# Side-chain edits to a minibinder against a copper-binding helical bundle

The site on this four-helix bundle copper-binding protein mixes nonpolar side chains with acidic and basic ones. A binder has to cover the greasy surface without stranding nearby charges away from water or a partner. Here a 70-residue minibinder lays two helices across the site.

Target sequence: MINTEFSKCISACTNCSLICTECATSCLKEKDLEMMRECIQRCLECADICQLCVRMQQHNSPFLKEICELCAKICEYCAEECEKHSHDHCKKCAEACRQCAEECRKIAM

Starting binder: RSDAELIREVLPELRGFLAGQLAEQSAMFYRVARESDDPERAARILEIMDELPGRFVAIHNAVKRVVEAN

Predicted starting complex, target first:
Amino acid sequence: MINTEFSKCISACTNCSLICTECATSCLKEKDLEMMRECIQRCLECADICQLCVRMQQHNSPFLKEICELCAKICEYCAEECEKHSHDHCKKCAEACRQCAEECRKIAM
Amino acid sequence: RSDAELIREVLPELRGFLAGQLAEQSAMFYRVARESDDPERAARILEIMDELPGRFVAIHNAVKRVVEAN
């Protein structure tokens, strides 16, 4: 059945995926689109891997630990880019990504 | 469970998942571009959208490497 660590990781990944998608959308609306281009890319990648991580936890995949390790790395990579920008949506996204990475690393241990 | 069996079970689901994500993200790009008052900006947004399939291939390959390493 659902383990408390899995529940926290699922919640963090779900939240991170939503926030990263919103961040990518907001980046597309910013005046300097070229400055935001790397952030858009990383947010979309992070949103995808977070959704996959949730799906694999729901399926109790034998690869869950390895996927969570990959997810943590992608989330940290995304946070590093988002932290370069002062926009509120970037700050919110970086925080969500770092929280998600923390929960994913607990599963990967 | 054999590596071949795991790959056959995981990779088809991954392809379906990524196709769904691509469709949703493409729709987001079209919406933002359509809402733009500036045709040049709309064109730039759609150029960035054209990079989405390459990103999904990269995610697919990363997951494939994780599955095959086990």

Every binding outcome comes from a computed assessment of a predicted structure, not from measurement. Each candidate is built on the incumbent, the best design so far, and compared with it. All edits are to the binder.

## Contacts around the target's E30–K31 loop

The V10E+R41N variant is predicted to be a weaker binder than the incumbent, which is the starting design. Binder R41, on helix 2, hydrogen-bonds to the backbone of target L28, E30 and K31, whereas the shorter asparagine only grazes that region. On helix 1, E10 still lies against target F63, but brings a charge to an aromatic contact. Either edit could account for the loss, and neither is kept.

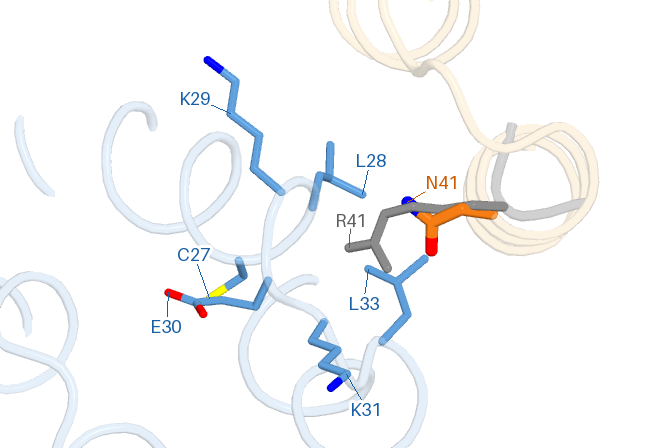
R41N beside target L28, E30, K31 and L33, with the old side chain gray, the new one orange and target residues blue. The close-ups each come from a single predicted structure, whose polar contacts are dashed; the text follows the consensus of the predictions, so the two can differ.

The predicted effect of E35W on binding is unfavorable. Binder E35, on helix 1, brushes target K29, and the tryptophan finds no lasting partner. Losing a loose attraction to the lysine may be the cost, though so faint a contact is thin evidence.

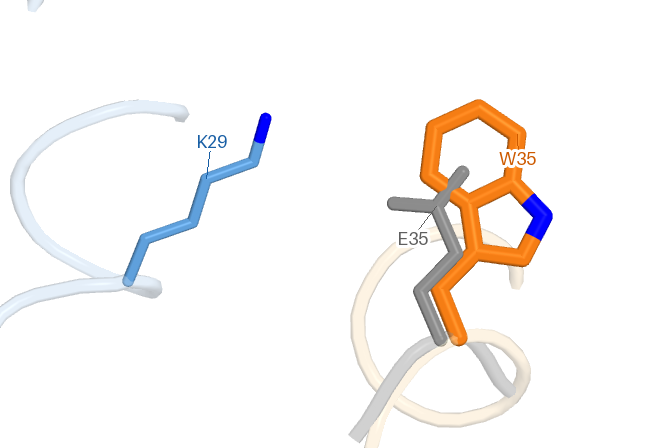
E35W with target K29.

## Along binder helix 2

The L52I variant, set against the incumbent, is modelled as a weaker binder. Both side chains only skim target L44, and binder I48 gains a contact with target I40, so the contacts do not explain the result. One possibility is that beta-branched isoleucine suits the helix less well.

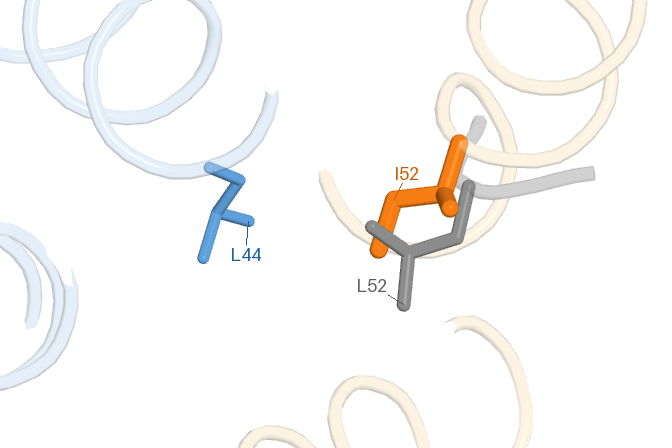
L52I with target L44.

The binder bearing V66Y underperforms the incumbent in the prediction. The tyrosine retains the valine's contact with target E66 and reaches target E69, hydrogen-bonding to it. Binder N70, however, loses its hydrogen bond to target E66. The new contacts apparently do not repay the cost of accommodating the ring.

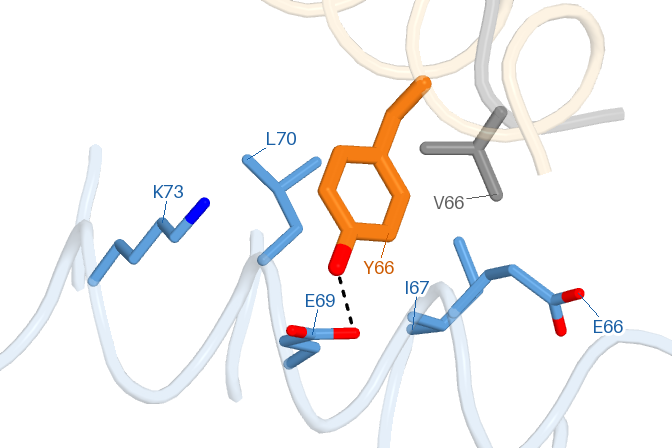
V66Y among target E66, I67, E69, L70 and K73.

With R41D+V63Y, predicted binding is down against the incumbent. The candidate has no reliably modelled placement, so its contacts are unknown. Aspartate cannot donate the hydrogen bonds that binder R41 offers the target backbone, and tyrosine may crowd the spot where binder V63 meets target I67. The two effects cannot be separated.

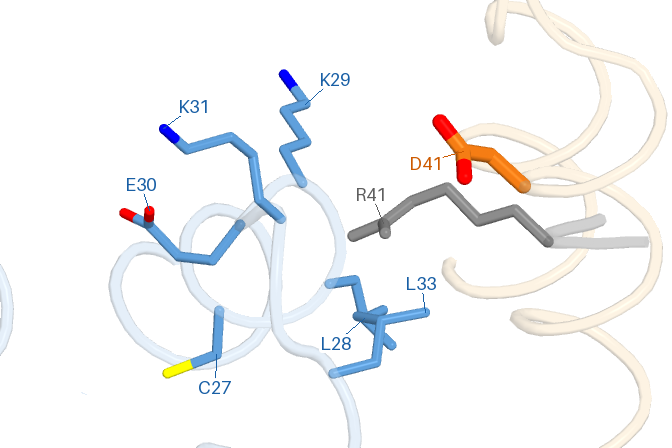
R41D with target C27 through K31 and L33.

The V67R variant is predicted to bind about as well as the incumbent. Binder V67 rests on target F63, while the arginine holds no consistent contact. Nearby binder V63, V66 and N70 also lose interactions, but binder L6 reaches target E66 and I67, and binder E9 meets target F63. Gains on helix 1 may offset the losses on helix 2. The edit is not kept.

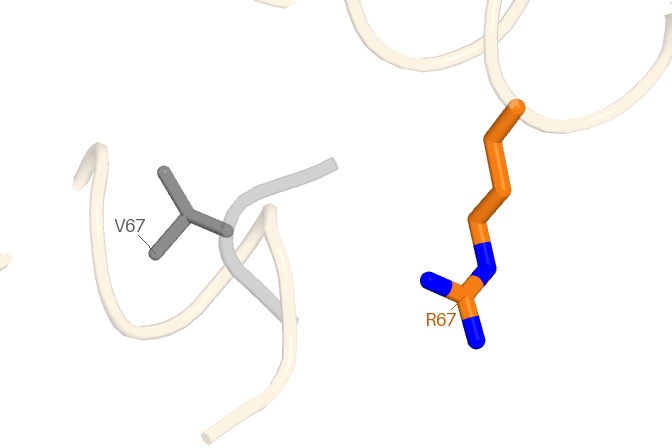
V67R, with the old binder overlaid on the new pose and no target residue near enough to draw.

The computed effect of I48D on binding is strongly unfavorable. Binder I48 nestles against target L33 and R37, and the variant cannot be placed with confidence. Although aspartate might in principle pair with the arginine, the result suggests that this spot needs nonpolar bulk. The starting design remains the incumbent.

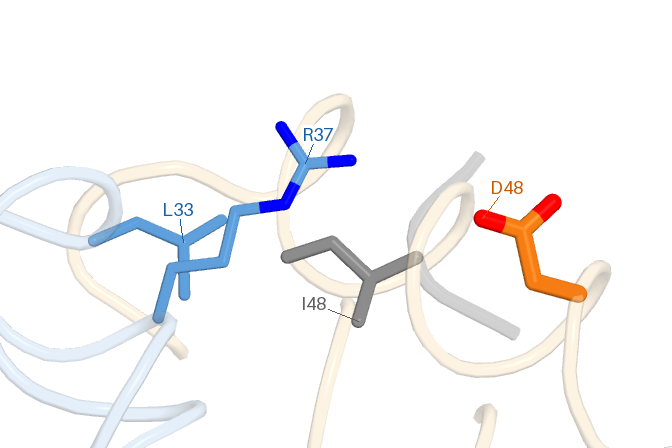
I48D, overlaid on the earlier design's pose, with target L33 and R37.

## Along binder helix 1

The D3R variant, set against the incumbent, is predicted to be a far stronger binder. Binder D3 has no stable partner on the target, whereas R3 lies against target F63 and forms a salt bridge with target E66. Arginine plausibly suits both neighbors, offering a long aliphatic stem to the ring and a positive tip to the acid. Binder I7 also joins in at target F63, though binder Q21 loses its hydrogen bond to target D48. This candidate becomes the incumbent.

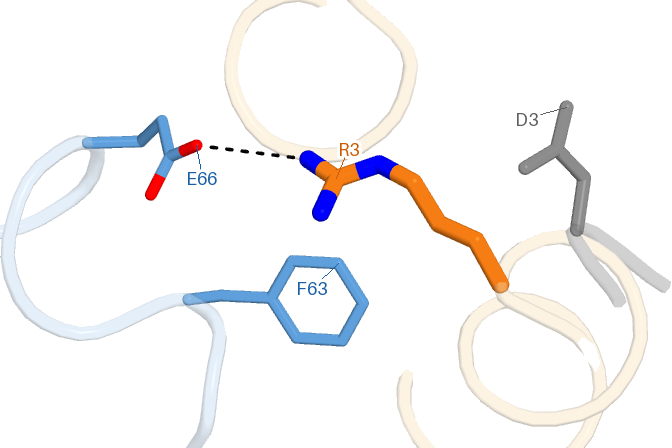
D3R with target F63 and E66.

The binder bearing L14V outperforms the new incumbent in the model. With R3 in place, binder L14 only grazes target L52, while the smaller valine settles against it. Binder V10 now reaches target M56, and the hydrogen bond from binder Q21 to target D48 returns, suggesting that less bulk lets helix 1 seat more closely. L14V is carried forward with D3R.

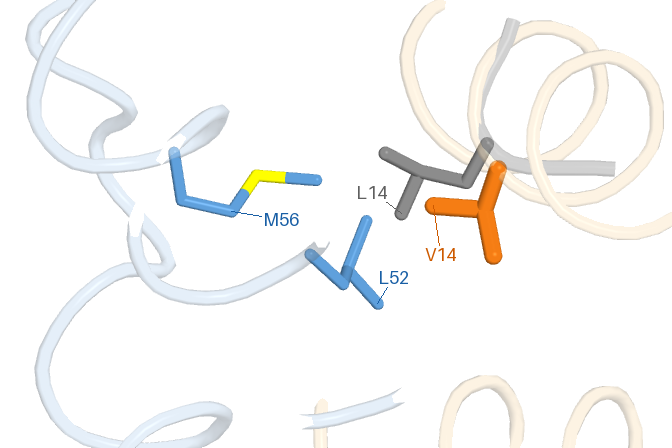
L14V with target L52 and M56.

With G16P+A27R, predicted binding falls sharply. Neither position holds a regular contact with the target before or after. Binder Q21 loses its hydrogen bond to target D48, while binder V63 picks up target L52. Proline lacks the backbone NH that a helix relies on, so distortion of helix 1 is a reasonable inference, but a contribution from A27R cannot be excluded.

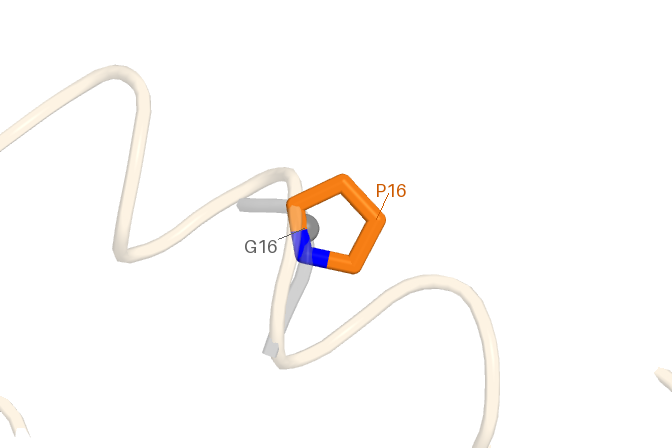
G16P, with no target residue near enough to draw.

## Facing target E45, D48, I67 and L70

The A62L variant is essentially no different from the incumbent in predicted binding. Alanine and leucine both sit against target L70, and nothing shifts elsewhere. The extra bulk appears tolerated but unrewarded, and binder A62 stays.

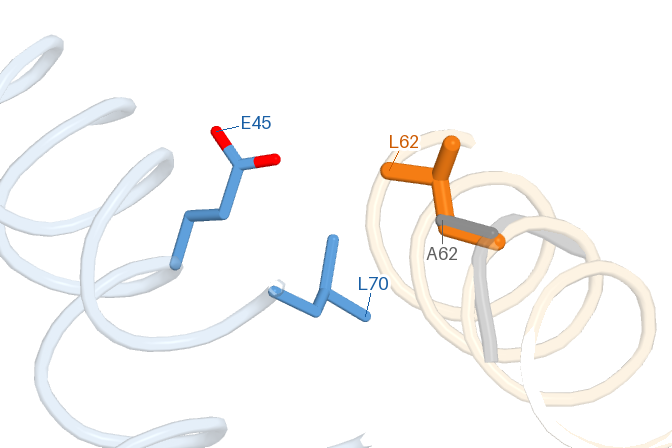
A62L with target E45 and L70.

The modelled effect of V63R on binding is strongly unfavorable. The valine's contact with target I67 disappears, and the arginine finds no stable replacement. Distant contacts rearrange too: binder V10 leaves target M56, and binder M28 and I45 leave target L28, despite gains at target L33 and Q41. A long, charged side chain at this nonpolar spot probably shifts the whole binder.

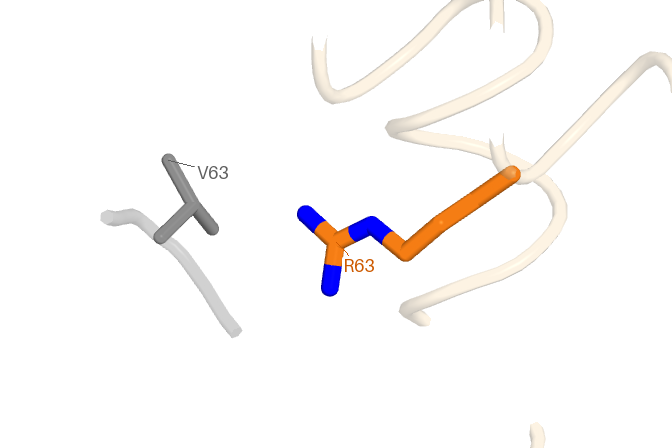
V63R, with the old binder overlaid on the new pose and no target residue within drawing range.

The F56K+I59L variant, set against the incumbent, is computed to be a stronger binder. Binder F56 makes no sustained contact, but K56 forms a salt bridge with target D48. At binder position 59, contact moves from target E45 to D48, and binder F17 also closes on that aspartate. Charge pairing and a closer fit may both help, though neither edit is tested alone. Both join the incumbent.

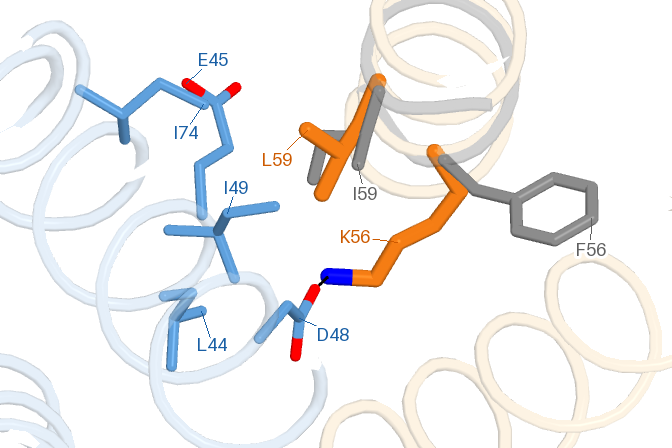
F56K+I59L among target L44, E45, D48, I49 and I74.

## The flanks near target F63 and R37

The binder bearing V10L+V66A is predicted to perform like the incumbent. Binder L10 covers target M56 and F63, as the valine does, while A66 keeps only a light touch on target E66 and L70. Binder V63 gains target L70, and binder L6 loses target P62. The edits may be individually neutral or may cancel, and neither is kept.

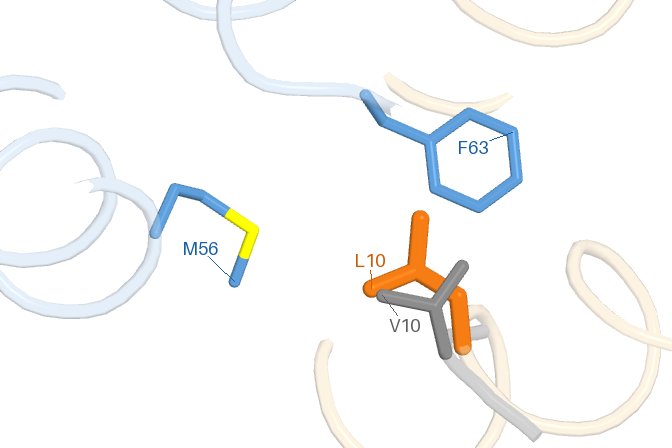
V10L with target M56 and F63.

With E51L, predicted binding is flat. Binder E51 forms a salt bridge with target R37 and a hydrogen bond with target Q41, and leucine merely brushes both. These polar bonds may earn little more than they cost in displaced water. The incumbent stands.

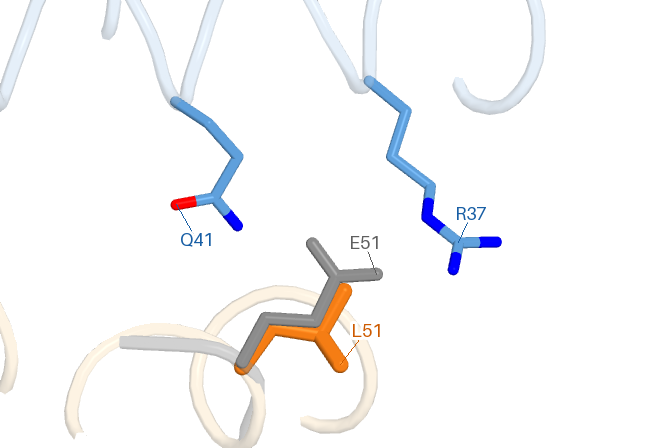
E51L with target R37 and Q41.

The L6M+V63I variant is about level with the incumbent in expected binding. Binder M6 preserves the leucine's contacts with target P62 and F63. Isoleucine at binder position 63 trades target I67 for I49, L52 and L70, while binder V10 loses target M56. Nonpolar contact seems to be redistributed without net benefit, and the pair is not kept.

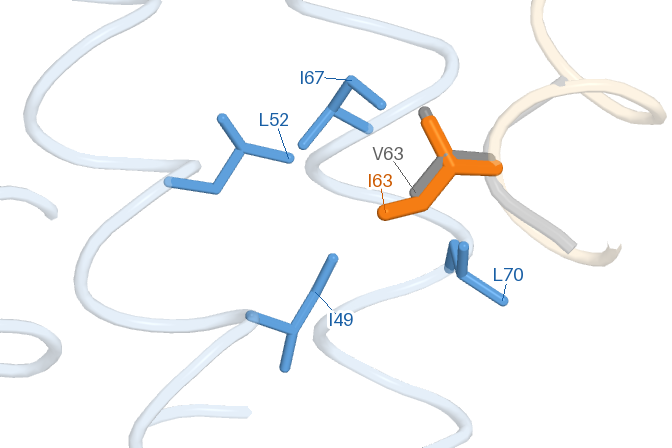
V63I among target I49, L52, I67 and L70.

## The whole interface

The best design carries D3R+L14V+F56K+I59L. It is predicted to bind far better than the start, and its interface is modelled with confidence.

Final binder: RSRAELIREVLPEVRGFLAGQLAEQSAMFYRVARESDDPERAARILEIMDELPGRKVALHNAVKRVVEAN

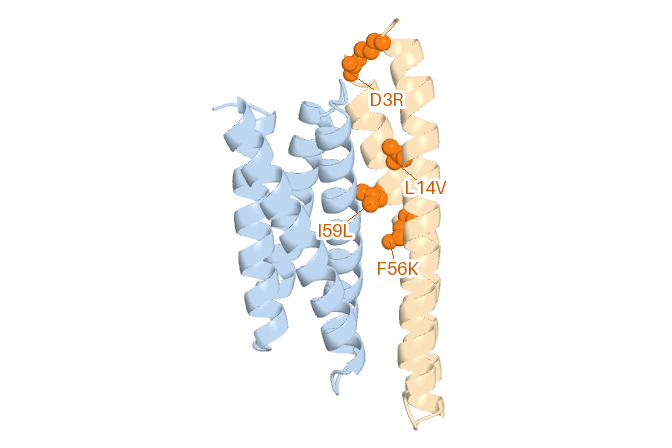
The final complex, with the target pale blue, the binder pale orange and the side chains that differ from the start as orange spheres.

The predictions favor a nonpolar binder face with positive charges placed beside the target's acids. On helix 1, that means arginine at position 3 for target F63 and E66, nonpolar side chains at 6 and 10, and compact valine at 14 for target L52. On helix 2, they favor lysine at 56 together with leucine at 59 around target D48, isoleucine at 48, and a modest aliphatic residue at 63. Arginine at binder position 41 appears worth keeping for its hydrogen bonds to the target backbone, though it is only tested in paired edits. Binder positions 51, 62 and 67 each tolerate the replacement tried.

The predictions disfavor charge at binder positions 48 and 63, bulky aromatics at 35 and 66, isoleucine at 52 and, probably, proline within helix 1. Added positive charge is favored where it reaches an acidic partner while leaving the nonpolar contacts in place.